User: What is the target?

Reply: It is (R,R)-butanediol dehydrogenase from Staphylococcus aureus, possibly just one portion of it. The site spans two helices, neighbouring strands and loops.

User: Here is the target: MTNNKVALVTGGAQGIGFKIAERLVEDGFKVAVVDFNEEGAKAAALKLSSDGTKAIAIKADVSNRDDVFNAVRQTASAIWRFPCHG

And the starting nanobody: QVQLQESGGGLVQAGGSLRLSCAASGRTDSLIAMGWFRQAPGKEREFVAAVHWIGGTTYYADSVKGRFTISRDNAKNTVFLQMNSLKPEDTAVYYCAGLRRFDDVRKPENYAYWGKGTQVTVSS

Predicted starting complex, target first:
């Protein structure tokens, strides 16, 4: 089942988090780069995917439970979209 | 069912600026991205810019980087293309398009919804 490998990487905009995200993309995952630094997350997603097929950015405060829950929902909505839901 | 309507086209001198708008209506929550494409007479439709609906990551064709900026109105389902330092080569019909699947934003064949287009003419 192609396109089923999806990962959410918190702190993914830089440092170790970005390296993890980069390796996941190399391994065939689509990645949500989750970070409080919105511009950093956007830049990281663009570096990981120049055509928009492998990564998205999500701004979230990972110490906030609602933000984390919403990041998971956004990832599912954007990347893990099922064909029968328009 | 997403309807797209472009506006803001016109005639402008080289070096000038224009701002295009694209209003989306209908089931806009189904959008993955919105993009701008352009087509000059006798040429193929060409990718200009796109923005992911979730997260706001932006993508640009090399020919427009540094001159054009795509943005989204957070309160409205409207996407803008700010075009600065316009050149005669930018003359084309500009189309707004909507992407429904997580796919290559640069390929027009991946876009499900299209506006009617707005003419941009850059005179020297």
């Amino acid at each position: 089942m192609t396109n089923n490998k999806v990962a959410l990487v918190t702190g993914g905009a830089q440092g170790i988090g970005f390296k993890i995200a980069e390796r996941l993309v190399e391994d065939g995952f689509k990645v949500a780069v989750v970070d409080f630094n919105e511009e950093g997350a956007k830049a990281a997603a663009l570096k990981l995917s120049s055509d928009g097929t492998k990564a998205i950015a999500i701004k979230a405060d990972v110490s906030n439970r609602d933000d984390v829950f919403n990041a998971v929902r956004q990832t599912a909505s954007a990347i893990w979209r099922f064909p029968c839901h328009g | 069912q997403v309807q797209l309507q472009e506006s803001g086209g016109g005639l402008v001198q080289a070096g000038g600026s224009l701002r295009l708008s694209c209003a989306a209506s209908g089931r806009t929550d189904s959008l993955i991205a919105m993009g701008w494409f352009r087509q000059a007479p006798g040429k193929e439709r060409e990718f200009v810019a796109a923005v992911h609906w979730i997260g706001g990551t932006t993508y640009y064709a090399d020919s427009v980087k540094g001159r054009f900026t795509i943005s989204r109105d957070n309160a409205k389902n409207t996407v803008f293309l700010q075009m600065n330092s316009l050149k005669p080569e930018d003359t084309a019909v500009y189309y707004c398009a909507g992407l429904r699947r997580f796919d290559d934003v640069r390929k027009p064949e991946n876009y499900a919804y299209w506006g009617k287009g707005t003419q941009v003419t850059v005179s020297s």

Reply: Structures and binding effects here are model predictions, so experiments might show otherwise. Numbering is sequential along each chain. Each variant changes the parent, meaning the best binder so far.

User: Does T57F/Y59L make the binder less effective?

Reply: Yes, far less, by prediction. In the parent's CDR2, both residues rest against target L46, and Y59 also meets target S50 and G52. The variant has no reliable pose, so neither change can be singled out.

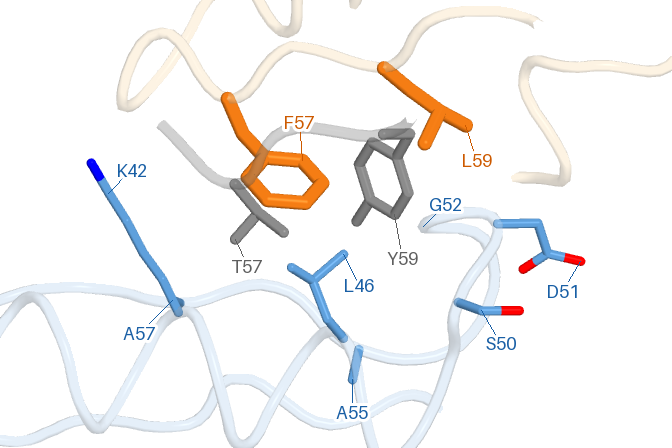
T57F/Y59L near target L46, S50 and G52, with old side chains gray, new ones orange and target residues blue. Here and below, any dashes link polar atoms that lie close in one sampled model; the discussion ignores those that don't recur across predictions.

User: In which direction does G55S/G56R push binding?

Reply: Sharply downward, the model suggests. Both CDR2 glycines graze target K42. The variant cannot be placed confidently; added bulk, or arginine's charge near that lysine, may interfere.

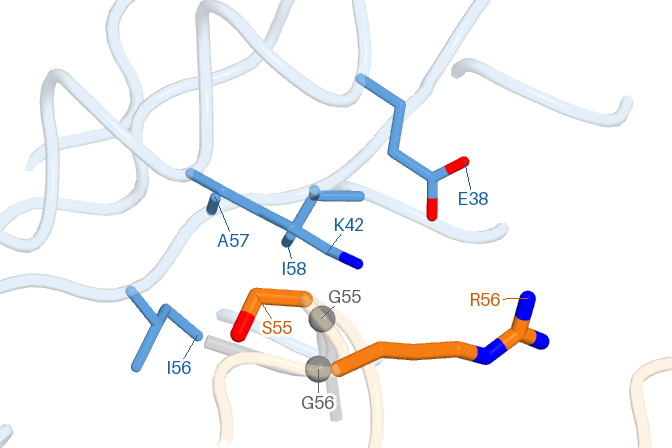
G55S/G56R near target K42 and A57.

User: Does I54V/D103E bind more strongly than the parent?

Reply: Yes, predicted binding is stronger, making this the parent. The smaller V54 keeps isoleucine's contacts with target Q74 and A78, while E103 in CDR3, like aspartate, only brushes target D51, G52 and T53. These contacts don't explain the gain.

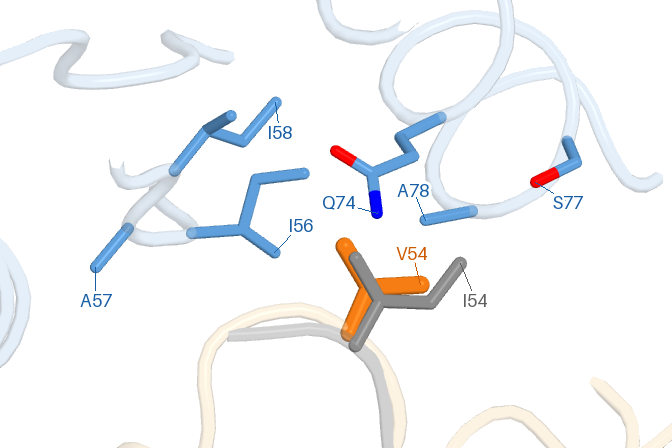
I54V near target Q74 and A78.

User: Does H52R/E103D leave affinity intact?

Reply: No, predicted affinity drops steeply, with no dependable pose. Binder H52 hydrogen-bonds to the backbone of target G52, a spacing the longer arginine may not match. The reversal at binder position 103 could also contribute.

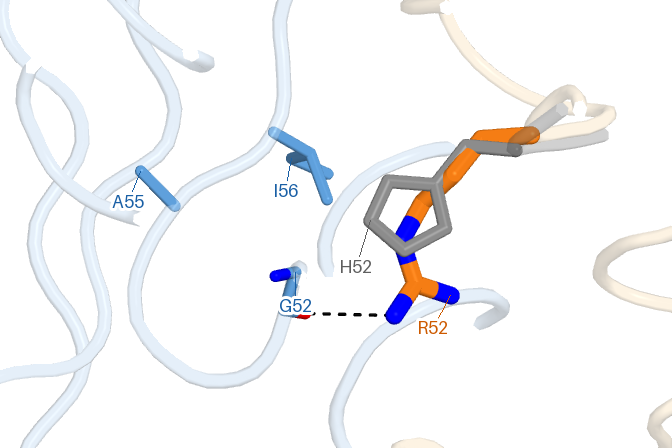
H52R near target G52 and A55.

User: How would T57V/F102M change the interaction?

Reply: It is predicted to strengthen it, and both changes carry forward. V57 replaces a hydroxyl with a methyl and meets target K42 as well as L46, plausibly suiting their hydrocarbon portions. Flexible M102 loses phenylalanine's contact with target K30 but keeps T53, K54, A55, I56 and I79.

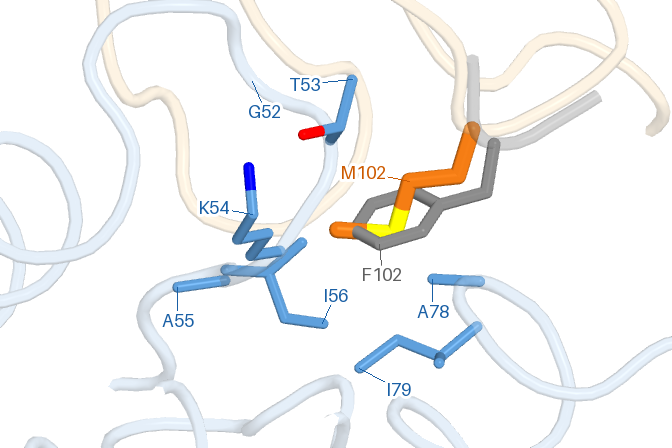
F102M near target T53, I56 and I79.

User: Does V54I/M102F make the binder less effective?

Reply: No, it is modelled as about equally effective, so the parent stays. I54 still meets target Q74 and A78, and F102 regains target K30. Unless these reversals offset each other, the earlier gains may owe more to D103E and T57V.

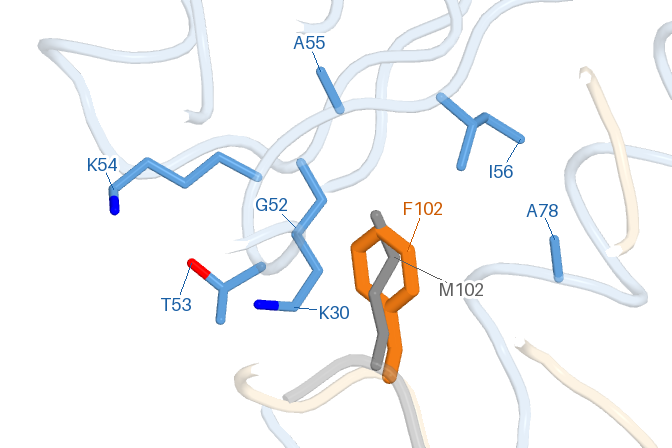
M102F near target K30, K54 and I56.

User: Which way does G55F/Y59M move binding?

Reply: Far downward in the prediction, without a trustworthy pose. Phenylalanine may crowd the spot where glycine skims target K42 and A57, while methionine removes the ring lying against target L46, S50 and G52.

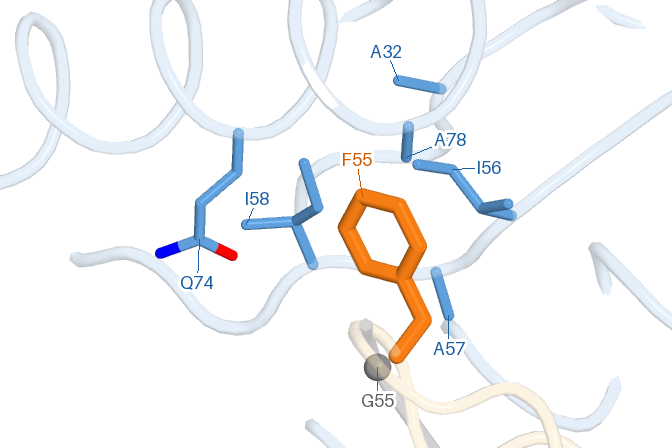
G55F laid onto the parent's pose, near target I56, A57 and I58.

User: Does T58V/Y59R bring stronger binding?

Reply: No, computed binding weakens greatly, and the pose is uncertain. Binder T58 hardly reaches target L46, whereas Y59 lies against it, so placing a charge beside that leucine is a plausible cost.

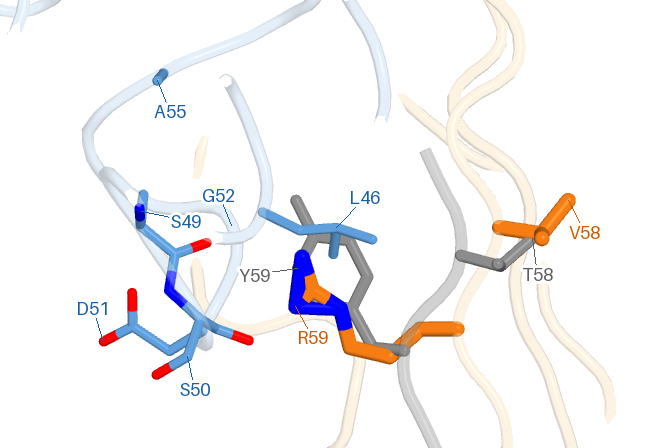
T58V/Y59R near target L46 and S50.

User: Is affinity preserved with G56N/D104K?

Reply: No, expected affinity falls sharply. N56 still just grazes target K42. K104 removes a like-charge pairing with target D51 and touches D51 and T53, which looks helpful. However, binder R106 loses D51, while binder D29 and R101 gain target R81 and P83, respectively. The interface may shift unfavorably.

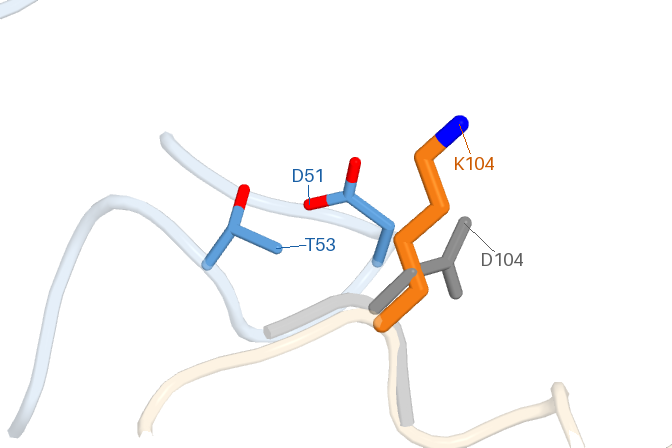
D104K near target D51 and T53.

User: What would Y59F/V105P do to the interaction?

Reply: It would weaken it, the model predicts. Lacking the hydroxyl, F59 keeps target L46 and G52 but loses S50. Proline, which has no amide hydrogen and restricts the chain, loses V105's backbone hydrogen bond with target D51. Binder M102 also leaves target K54.

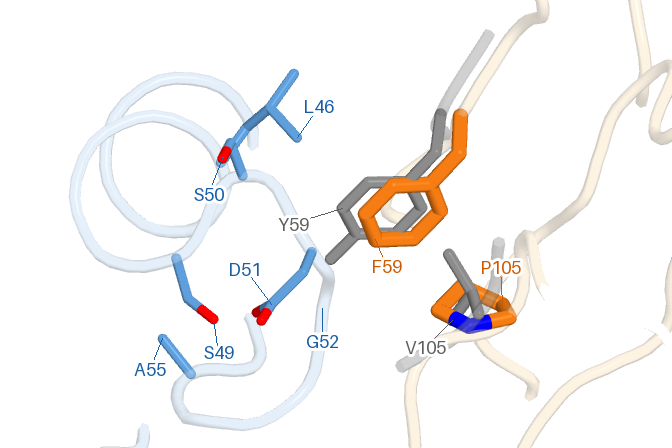
Y59F/V105P near target L46, S50 and D51.

User: Does I32V/W53I render the binder less effective?

Reply: No, it is predicted to be more effective and becomes the parent. In CDR1, position 32 trades target A78 for R81. Neither tryptophan nor isoleucine at binder position 53 makes steady target contact, but neighbouring V54 gains target I56. Smaller side chains may let the loops settle closer.

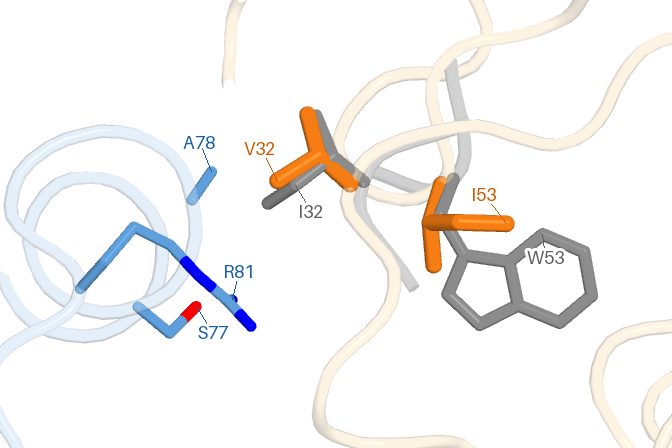
I32V/W53I near target A78 and R81.

User: Where does S30D/Y59G push binding?

Reply: Steeply downward by prediction, with no convincing pose. Binder S30 only skims target R81 in this parent. Aspartate might attract that arginine, but glycine strips away the side chain covering target L46, S50 and G52, probably the greater effect.

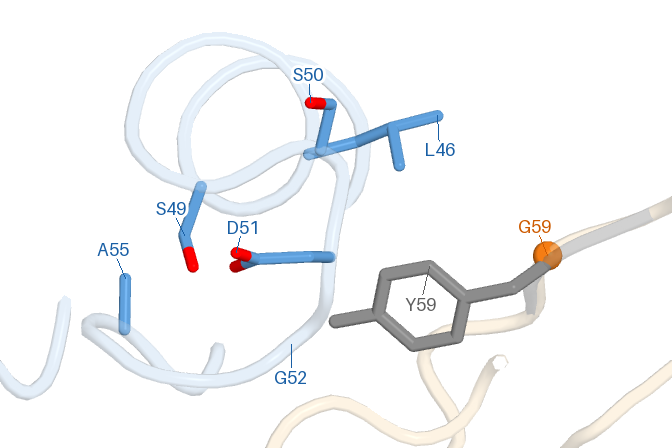
Y59G laid onto the parent's pose, near target L46, S50 and G52.

User: Does G56R/M102D improve on the parent?

Reply: No, modelled binding is far weaker, and no reliable pose emerges. Aspartate would put a charge where methionine meets the nonpolar target residues A55, I56 and I79. Arginine again replaces a glycine near target K42, so both changes could hurt.

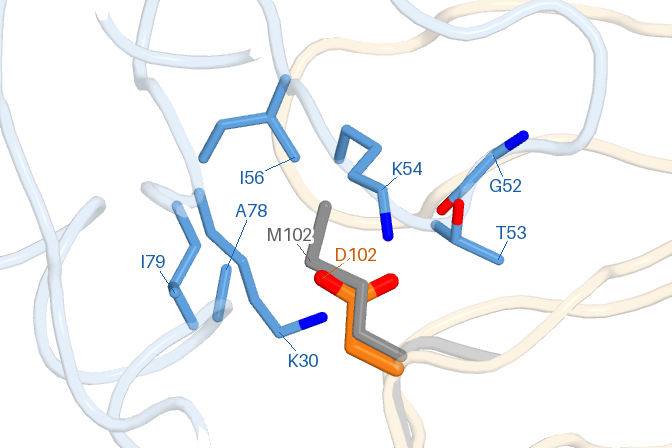
M102D laid onto the parent's pose, near target I56 and I79.

User: Does S30W/M102V leave affinity intact?

Reply: No, computed affinity drops greatly. W30 reaches target H85, where serine only brushed R81. V102 keeps target T53 and I79 but loses K54, A55 and I56, suggesting that this position needs reach as well as nonpolar character.

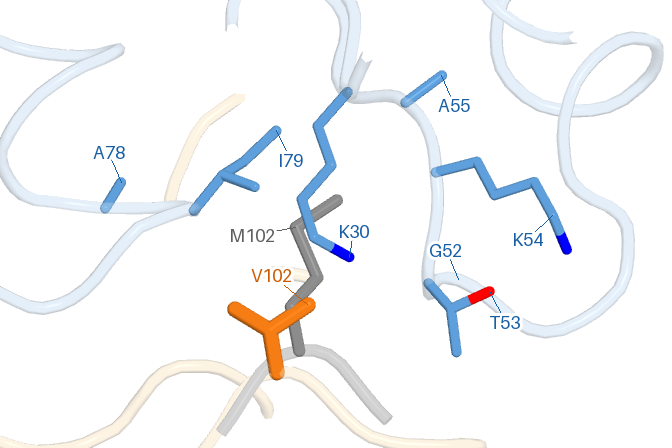
M102V near target T53, K54, A55 and I79.

User: How would E103D/D104G affect the interaction?

Reply: It is expected to weaken it. Binder position 103 stays peripheral. G104 removes the like charge near target D51, but also the packing there. Binder V54 loses target I56, and M102 loses target T53 and K54, perhaps because CDR3 loosens.

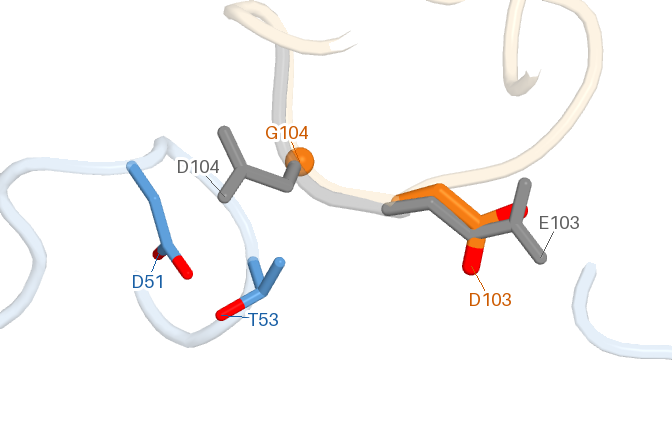
E103D/D104G near target D51 and T53.

User: Is the binder less effective with V57Y/R106K?

Reply: Yes, far less in the model, which cannot place it confidently. Tyrosine may be too bulky for valine's seat against target K42 and L46. Lysine keeps the positive charge but may not reproduce arginine's contact with target D51.

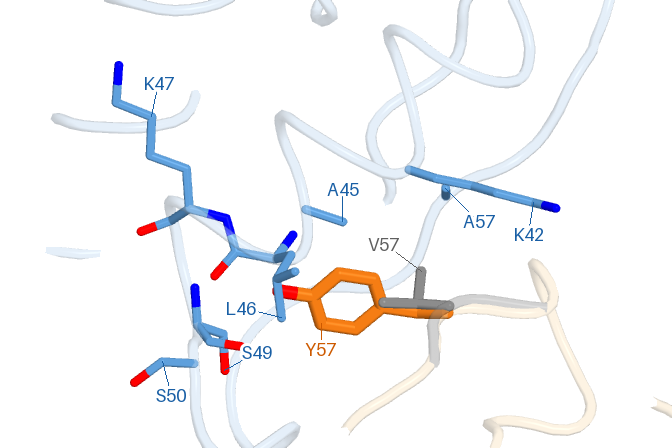
V57Y laid onto the parent's pose, near target K42 and L46.

User: In which direction does T58E/Y59I take binding?

Reply: Far downward, as predicted by the model. E58 only grazes target K42 and L46, remaining as marginal as threonine. I59 barely reaches target L46, S50 and G52, which tyrosine covers. Binder V54 also loses target I56, and M102 loses target K54 and A55, suggesting wider loosening.

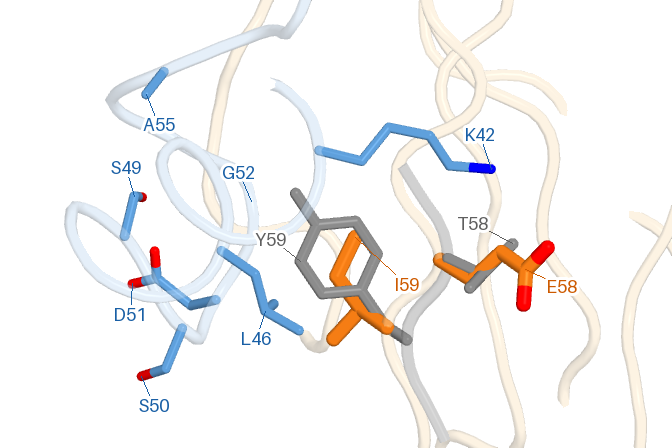
T58E/Y59I near target K42, L46 and S50.

User: Does Y59L/D104Y produce stronger binding?

Reply: No, predicted binding is much weaker, with no dependable pose. Leucine lacks tyrosine's flat ring and hydroxyl for the surface around target L46 and S50, and Y104 may crowd target D51 despite removing a like charge.

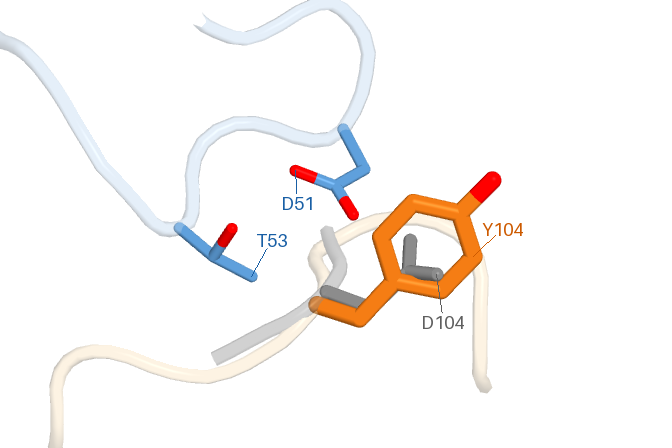
D104Y laid onto the parent's pose, near target D51 and T53.

User: Which design is best overall?

Reply: The one carrying I32V/W53I/I54V/T57V/F102M/D103E, which has a confidently modelled interface and is predicted to bind far better than the start.

Its sequence: QVQLQESGGGLVQAGGSLRLSCAASGRTDSLVAMGWFRQAPGKEREFVAAVHIVGGVTYYADSVKGRFTISRDNAKNTVFLQMNSLKPEDTAVYYCAGLRRMEDVRKPENYAYWGKGTQVTVSS

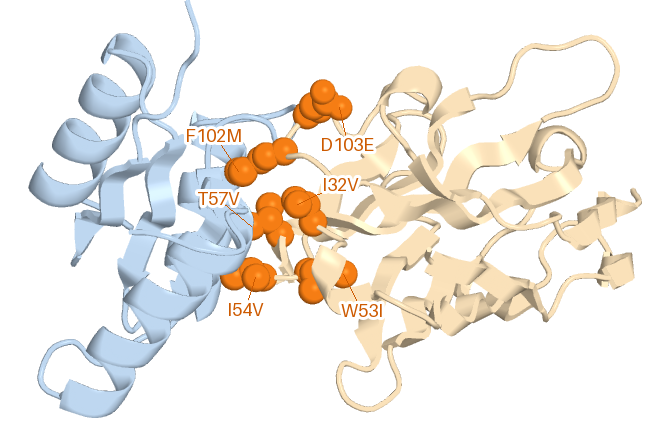
The final complex, with the target pale blue, the binder pale orange and changed side chains as orange spheres.

User: What does this target want from a binder?

Reply: The predictions favor compact nonpolar side chains against the helices: binder V54 on target Q74 and A78, and V57 on target K42 and L46. The smaller V32/I53 pair is favored too. Binder position 102 suits a long nonpolar residue, methionine or phenylalanine, spanning target T53 through I56 and I79.

Around the target's loop, they favor keeping binder Y59 against target L46, S50 and G52, along with H52's hydrogen bond to G52. Target D51 is held by the backbone of binder V105 and by D104 and R106, despite D104's like charge.

They disfavor replacing binder Y59 or D104, enlarging G55 or G56, an aromatic at 57, arginine at 52, proline at 105, and a short or charged residue at 102. Because the changes all come in pairs, these single-position preferences remain inferences.